# Side-chain preferences of a minibinder against a DUF4442 domain-containing protein

The binder covers a largely helical surface near the amino terminus of its target, a DUF4442 domain-containing protein. Aliphatic and aromatic side chains form a nonpolar patch there, bordered by lysines and a polar terminal loop.

Target sequence: MSNKSSVLTAWRIVKKLPFGHWLFTKIVCFKAPYFGSMKPYILNLKAGHCSARVKNRRRVHNHIGTIHAIAQCNLAELCAGVMVDSTVPVKTHRWIPKGMTVQYLAKVDTDVTAIAEIDLPHQWLDKEDLVVPVKLYNTRNELVFTADITMYITAKK

The starting design is an 89-residue minibinder that meets this surface with its first two helices.

Starting sequence: DEESDEYVKVLLEMIEIIKENGSSDEAEELLMVILASAKEAKKQGLINDKEFEKILKKISKVLKEVNKHSSFSSDDANNFFFELLSLAQ

Predicted complex (target, then binder):
């Protein structure tokens, strides 16, 4: 039985390879194809932190040519999910998204970068709701979107 | 805890993910990118020739499986396989 390498272990190894960020992101999206619809790019990953970008292009546009609200939600969920998968001790705990509350703060007419962060160390309980804040920024570093994504975390038996 | 063993393990796992989630033009593209990454890793000394051959054999096997589920002819699959082998040099 493999010690299921954390997403973080795979990131650490693959980022040393040519096109490592792109390759890592593509494998994530290959496993979870809906994330691939926005062609994301993971910028950085470490325990308690993930950042990812989506380019402002037609595939993610709404009818007025700005980034679609749901594409923003999709990027936030990818960023939070990758962060949680690299942070939760997956040998002893599992996680599943439970809910998401979002605020759309401005129209998004540039590329956008998402940042998902939580404070560490965290005491992992047998059962808990973990709220993951995600913030999206345009290329002018203005906050354009926030999400609070609730992850349901349970201990494995 | 050899660093080259970690590279091989991660690359083989990525190839297995492609096999398990299976089909499509995107699978071929990803396998070619993994091959290019493995070739560069060998050039940089991060993996040795035996480790590269292991990766190449895995890619070739998975590529045949993916092509069974595509509109590619057996001739197309063989041509792609030989092209993959030529990149190993």
């Amino acid at each position: 039985m493999s010690n299921k390498s954390s997403v973080l272990t795979a990131w650490r190894i693959v980022k040393k390879l040519p096109f490592g960020h792109w390759l890592f992101t593509k494998i994530v999206c290959f496993k979870a194809p809906y994330f691939g619809s926005m062609k994301p790019y993971i910028l950085n990953l470490k325990a308690g932190h993930c950042s990812a970008r989506v380019k402002n292009r037609r595939r993610v546009h709404n009818h007025i040519g700005t980034i679609h609200a749901i594409a923003q939600c999709n990027l936030a969920e990818l960023c939070a999910g990758v962060m949680v998968d690299s942070t939760v001790p997956v040998k002893t705990h599992r996680w599943i998204p439970k809910g998401m509350t979002v605020q759309y703060l401005a129209k998004v007419d540039t590329d956008v970068t998402a940042i998902a962060e939580i404070d560490l160390p965290h005491q992992w309980l047998d059962k808990e709701d973990l709220v993951v804040p995600v913030k999206l920024y345009n290329t002018r570093n203005e906050l354009v979107f926030t999400a609070d994504i609730t992850m349901y975390i349970t201990a494995k038996k | 805890d050899e660093e080259s063993d970690e590279y091989v393990k991660v690359l083989l796992e990525m190839i297995e993910i492609i096999k398990e989630n299976g089909s499509s033009d995107e699978a071929e593209e990803l396998l070619m990118v993994i091959l290019a990454s493995a070739k560069e890793a060998k050039k940089q000394g991060l993996i040795n020739d035996k480790e590269f051959e292991k990766i190449l054999k895995k890619i070739s096997k998975v590529l045949k499986e993916v092509n069974k589920h595509s509109s590619f002819s057996s001739d197309d699959a063989n041509n792609f396989f030989f092209e993959l082998l030529s990149l190993a040099q």

Structures and binding effects alike come from a prediction model, so they are presumably plausible estimates, but none has been measured. Each trial makes one change to the parent sequence, meaning the best design up to that point.

## Trial 1

Changing binder glutamate 26 to methionine has a negative predicted effect. Glu26, in helix 2, rests against target Phe30, whereas methionine finds no stable partner. Although binder Val33 gains contact with target Leu23, the change is discarded: a more hydrophobic side chain does not necessarily engage a nearby ring.

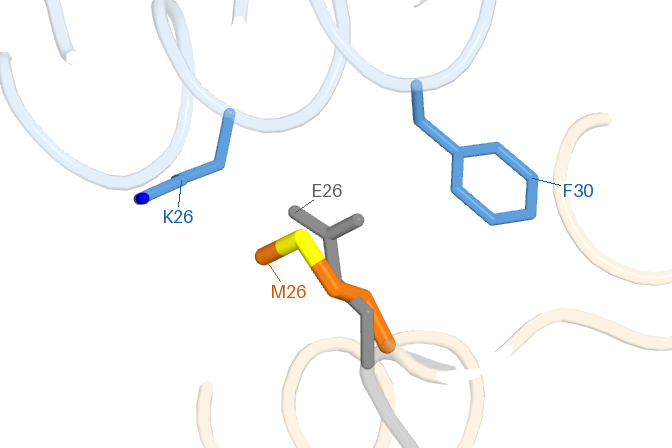
Glutamate 26 (gray, old) to methionine (orange, new), with target Lys26 and Phe30 in blue. Dashes in these pictures mark polar contacts in a single prediction; the description keeps to bonds found in a majority of the models.

## Trial 2

With serine 37 changed to histidine, predicted affinity rises, and the variant becomes the parent sequence. From helix 2, serine reaches only target Leu17. Histidine keeps that contact, extends to target Val14 and Leu23, and hydrogen-bonds to the Val14 backbone, while binder Leu30 picks up target Ile27. The imidazole ring probably suits a site that offers both nonpolar surface and a polar backbone group.

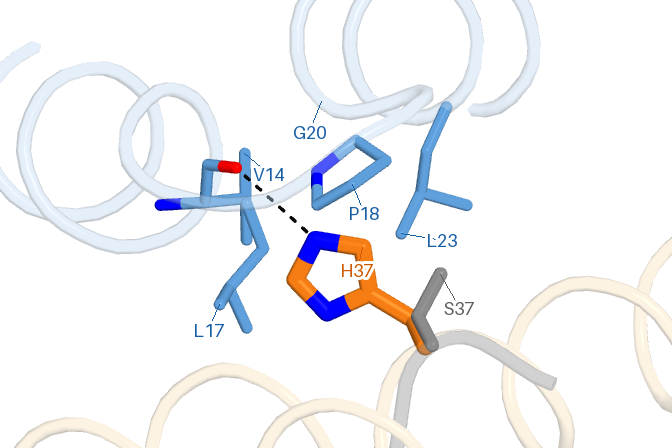
Serine 37 to histidine, with target Val14, Leu17, Pro18, Gly20 and Leu23.

## Trial 3

Methionine 14 to phenylalanine outperforms the parent sequence in silico and is carried forward. This helix 1 position retains target Val14, Leu23 and Ile27 and adds Ala10, suggesting that a broad, rigid ring covers the patch better than a flexible chain. Hydrogen bonds also appear from binder Lys9 to the backbone of target Asn3, and from binder Glu13 to the side chain and backbone of target Ser5.

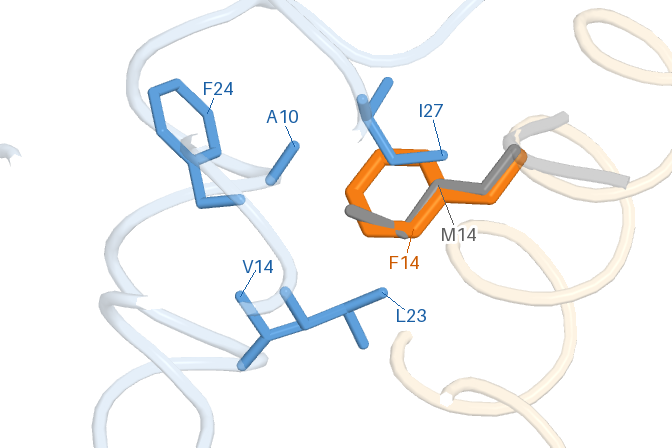
Methionine 14 to phenylalanine, with target Ala10, Val14, Leu23, Phe24 and Ile27.

## Trial 4

Predicted affinity falls on changing tyrosine 7 to phenylalanine, so tyrosine stays in helix 1. Either ring lies against target Ile13 and Leu17, but the variant loses the hydrogen bonds to target Asn3 and Ser5. The local contacts do not explain why the hydroxyl matters.

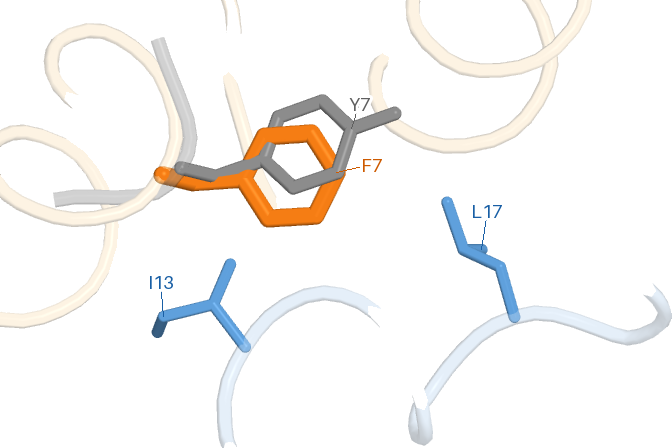
Tyrosine 7 to phenylalanine, beside target Ile13 and Leu17.

## Trial 5

Leucine 85 to lysine leaves predicted binding about the same and is not adopted. Neither side chain makes lasting contact with the target from helix 4, which probably explains the tolerance. A new contact between binder Val33 and target Phe19 brings no evident benefit.

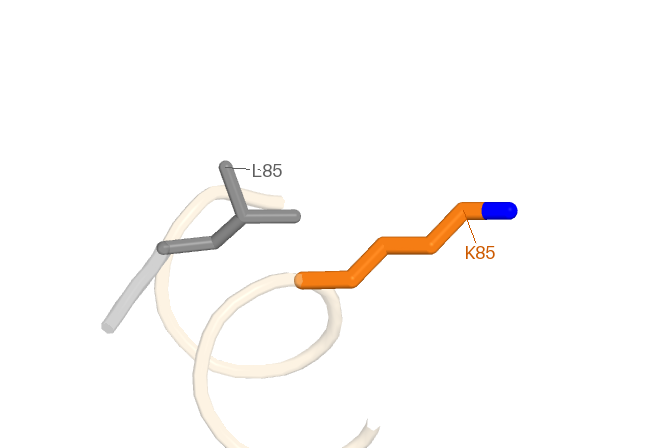
Leucine 85 to lysine, with the old binder overlaid on the new pose and no target residue close enough to draw.

## Trial 6

The predicted effect of changing asparagine 21 to histidine is neutral, and the parent sequence stands. Both residues lean on target Phe30 from helix 1, so the ring seems to add little to what the amide provides.

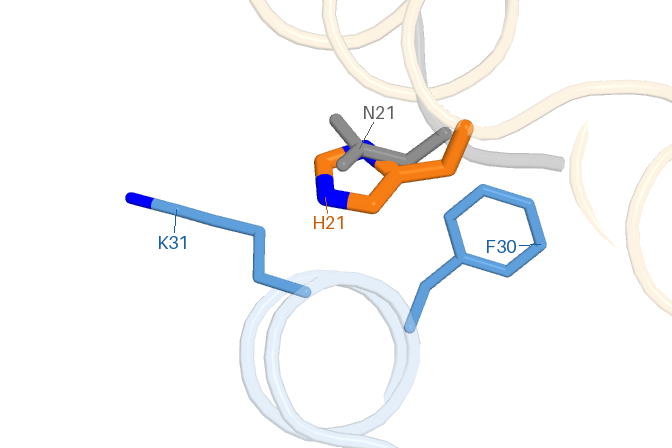
Asparagine 21 to histidine, near target Phe30 and Lys31.

## Trial 7

Changing glutamate 13 to methionine makes the design less likely to bind, by the model, and is rejected. Glu13, in helix 1, lies along target Lys4 and Ser5 and hydrogen-bonds to the latter. Methionine, lacking the carboxylate, only grazes target Ser6 and Ala10, and the bond from binder Lys9 to target Asn3 also disappears. This loop appears to need a polar partner.

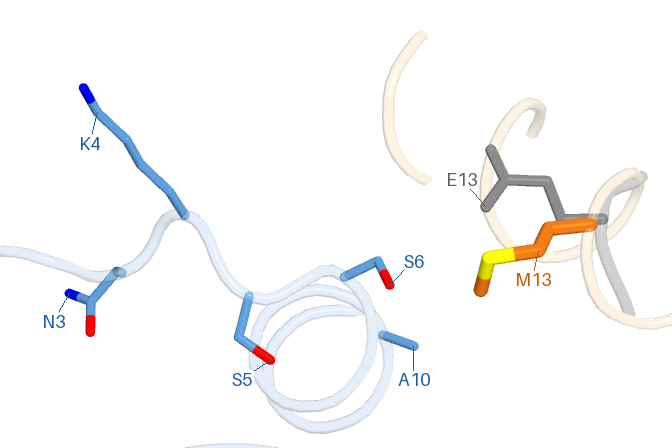
Glutamate 13 to methionine, with target Asn3, Lys4, Ser5, Ser6 and Ala10.

## Trial 8

Isoleucine 34 to tyrosine underperforms severely in silico and is dropped. Ile34, in helix 2, makes only glancing contact with target Leu23 and Ile27. With tyrosine, the model cannot place the binder reliably, so crowding by the larger side chain is only a conjecture.

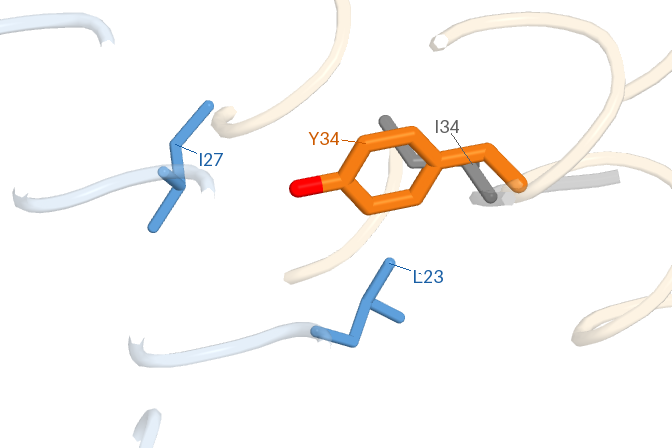
Isoleucine 34 to tyrosine, with target Leu23 and Ile27.

## Trial 9

Isoleucine 34 to phenylalanine has a strongly negative predicted effect, and isoleucine remains. The ring contacts target Leu23 and Ile27 more fully, yet the hydrogen bonds to target Asn3 and Ser5 vanish. Since both aromatic replacements fare badly, bulk or shape is a likelier cause than the tyrosine hydroxyl.

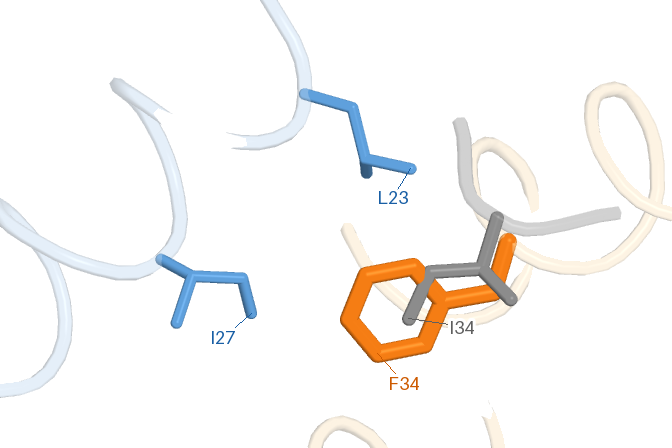
Isoleucine 34 to phenylalanine, with target Leu23 and Ile27.

## Trial 10

When isoleucine 17 is changed to phenylalanine, predicted affinity falls sharply, and the variant is set aside. This helix 1 residue keeps target Lys31 and adds Phe30. However, binder Lys9 loses its bond to target Asn3, and binder Glu13 and Ile18 lose their packing against target Ser5 and Ile27, respectively. The ring may gain its contact by displacing the helix.

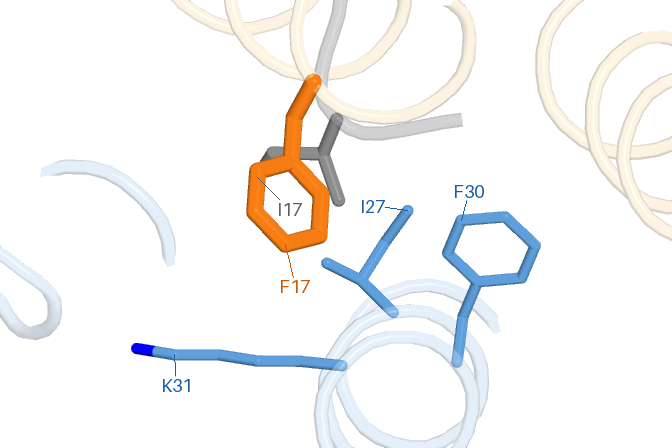
Isoleucine 17 to phenylalanine, with target Ile27, Phe30 and Lys31.

## Trial 11

Leucine 46 to asparagine underperforms in silico and is not kept. Both residues merely brush target Leu17 from a binder loop, but the salt bridge from binder Glu3 to target Lys16 is lost, along with the bonds to the backbone of target Asn3 and Ser5. A polar amide may fit this nonpolar edge poorly, though the distant losses have no obvious local cause.

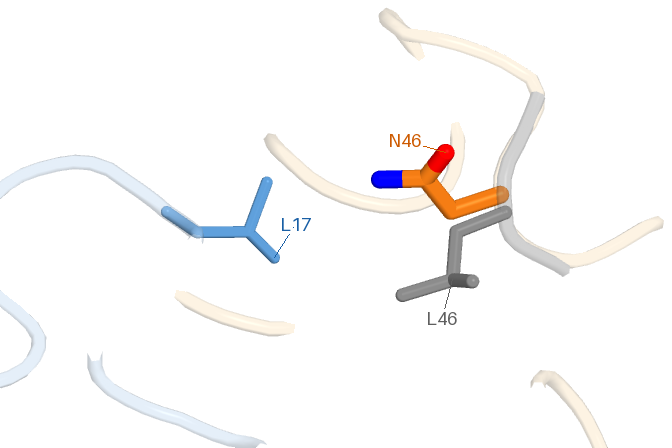
Leucine 46 to asparagine, near target Leu17.

## Trial 12

For glutamate 13 to valine, the predicted effect is negative, so glutamate stays. Short and nonpolar, valine gives up target Lys4 and Ser5, and binder Lys9 loses its bond to target Asn3. A new contact between binder Leu84 and target Trp22 does not compensate. As with methionine, lost hydrogen bonding is the likely cost.

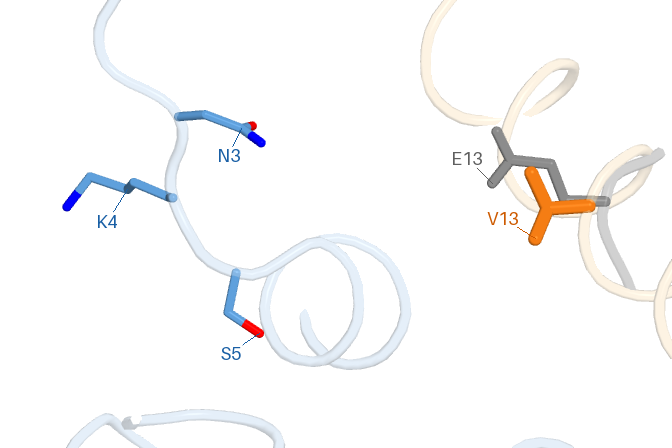
Glutamate 13 to valine, with target Asn3, Lys4 and Ser5.

## Trial 13

Leucine 46 to phenylalanine has a positive predicted effect and enters the parent sequence. Where leucine skims target Leu17, the ring settles against target Ile13 and Lys16. Binder Glu6 shifts from target Ile13 to Thr9, binder Ala41 gains target Leu17, and binder Ile18 leaves target Ile27. Together with the asparagine result, this suggests that the loop benefits from nonpolar reach.

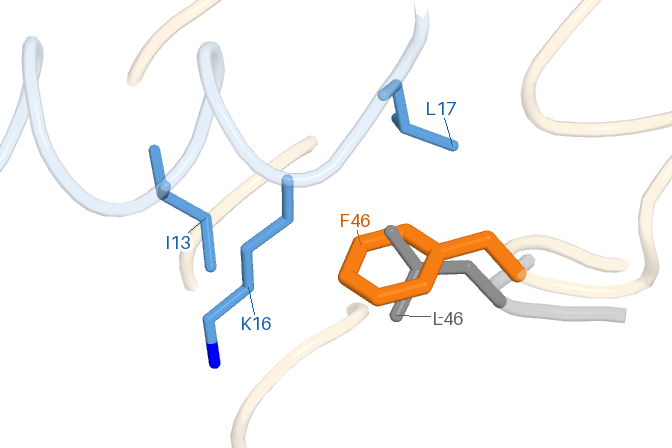
Leucine 46 to phenylalanine, with target Ile13, Lys16 and Leu17.

## Trial 14

Asparagine 21 to histidine, now alongside binder Phe46, leaves predicted affinity essentially level and is not retained. Target Phe30 is still the only partner of either residue, and added contact between binder Glu13 and target Lys4 makes no clear difference.

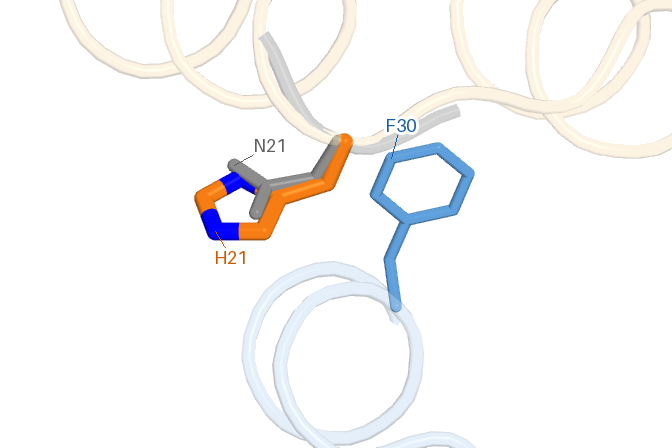
Asparagine 21 to histidine, beside target Phe30.

## Trial 15

Tyrosine 7 to phenylalanine makes the current parent sequence much less likely to bind, by the model, and is discarded. The ring keeps target Ile13 and Leu17, while binder Glu6 returns from target Thr9 to Ile13, and binder Ile17 and Ile18 gain target Ile27. Binder Lys9, however, detaches from target Asn3. Both trials of this change cost contacts with the terminal loop, hinting that the hydroxyl indirectly influences how helix 1 sits.

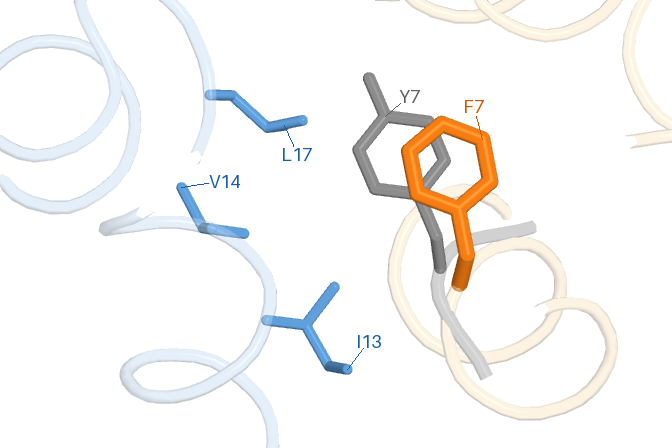
Tyrosine 7 to phenylalanine, with target Ile13, Val14 and Leu17.

## Trial 16

On changing glutamate 13 to methionine in this parent sequence, predicted affinity falls, and glutamate is retained. The hydrogen bonds to target Ser5 give way to a faint contact with target Ala10, and binder Lys9 releases target Asn3. A new salt bridge from binder Glu6 to target Lys4 apparently cannot replace them.

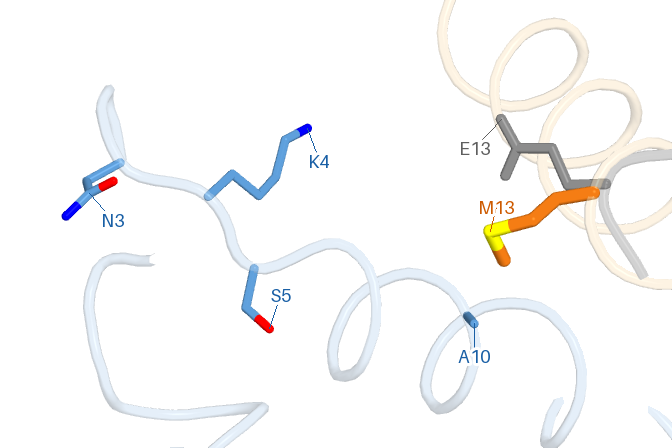
Glutamate 13 to methionine, with target Asn3, Lys4, Ser5 and Ala10.

## Trial 17

Aspartate 1 to serine performs on a par with the parent sequence in silico and is not taken up. Neither residue engages the target persistently from the binder's terminus, and the loss of packing between binder Lys9 and target Asn3 carries no apparent cost.

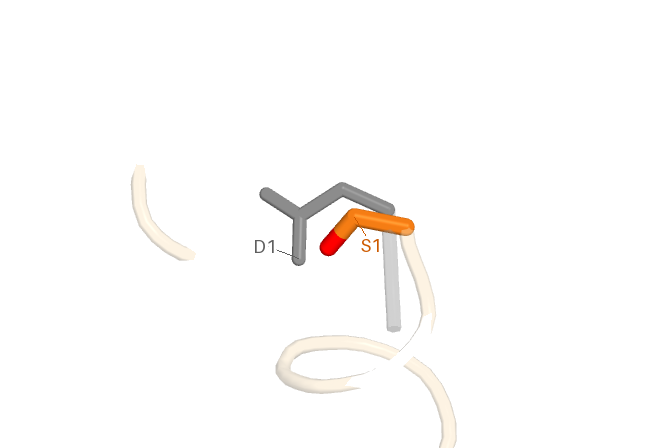
Aspartate 1 to serine, with no target residue close enough to draw.

## Trial 18

Changing alanine 27 to proline lowers predicted affinity steeply, so alanine stays. Both touch target Phe30, but the variant loses the contacts of binder Lys9 with target Asn3 and the bond from binder Glu13 to the target Ser5 backbone. Proline lacks an amide hydrogen and restricts the backbone, so it may distort helix 2 and shift the neighboring helix.

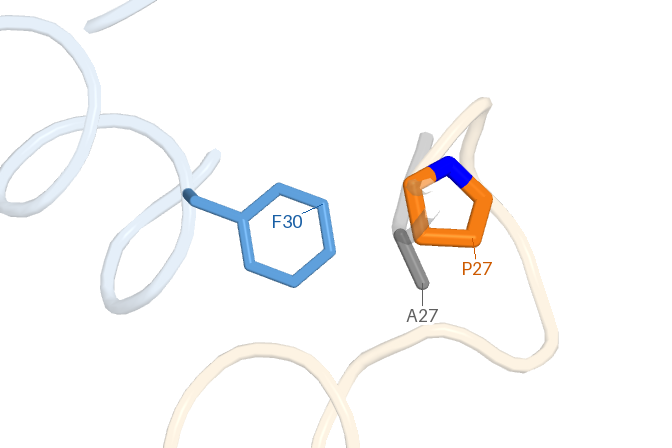
Alanine 27 to proline, beside target Phe30.

## What the target favors

The best design is that of trial 13, which combines serine 37 to histidine, methionine 14 to phenylalanine and leucine 46 to phenylalanine. It far outperforms the starting design in silico, and its interface is predicted with confidence.

Final sequence: DEESDEYVKVLLEFIEIIKENGSSDEAEELLMVILAHAKEAKKQGFINDKEFEKILKKISKVLKEVNKHSSFSSDDANNFFFELLSLAQ

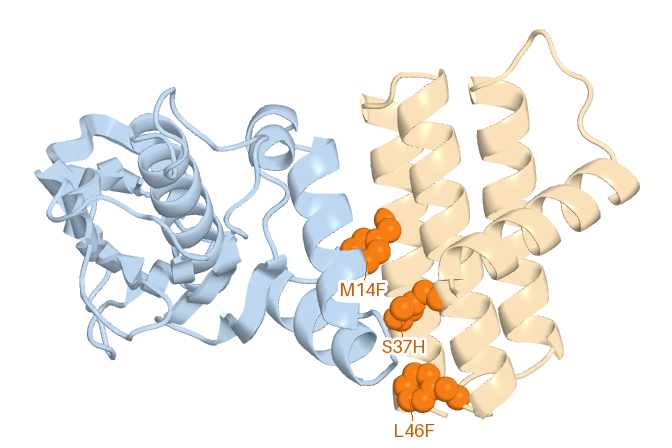
The final complex, with the target pale blue, the binder pale orange and side chains that differ from the start as orange spheres.

The predictions favor broad coverage of the nonpolar patch, with rings at particular binder positions. Phenylalanine at 14 spans target Ala10, Val14, Leu23 and Ile27. Histidine at 37 contacts target Val14, Leu17, Phe19 and Leu23 while bonding to the Val14 backbone. Phenylalanine at 46 reaches target Ile13 and Lys16, and tyrosine is preferred to phenylalanine at 7, over target Ile13 and Leu17.

At the margins, the model favors keeping binder Lys9 and Glu13 hydrogen-bonded to target Asn3 and Ser5, and binder Glu26 and Ala27 against target Phe30. Binder positions 1, 21 and 85 are indifferent to the changes tried. The predictions argue against aromatic bulk at binder positions 17 and 34, nonpolar residues at 13, methionine at 26, proline at 27 and asparagine at 46. Added nonpolar contact appears to help only when the hydrogen bonds to the target's terminal loop are not sacrificed for it.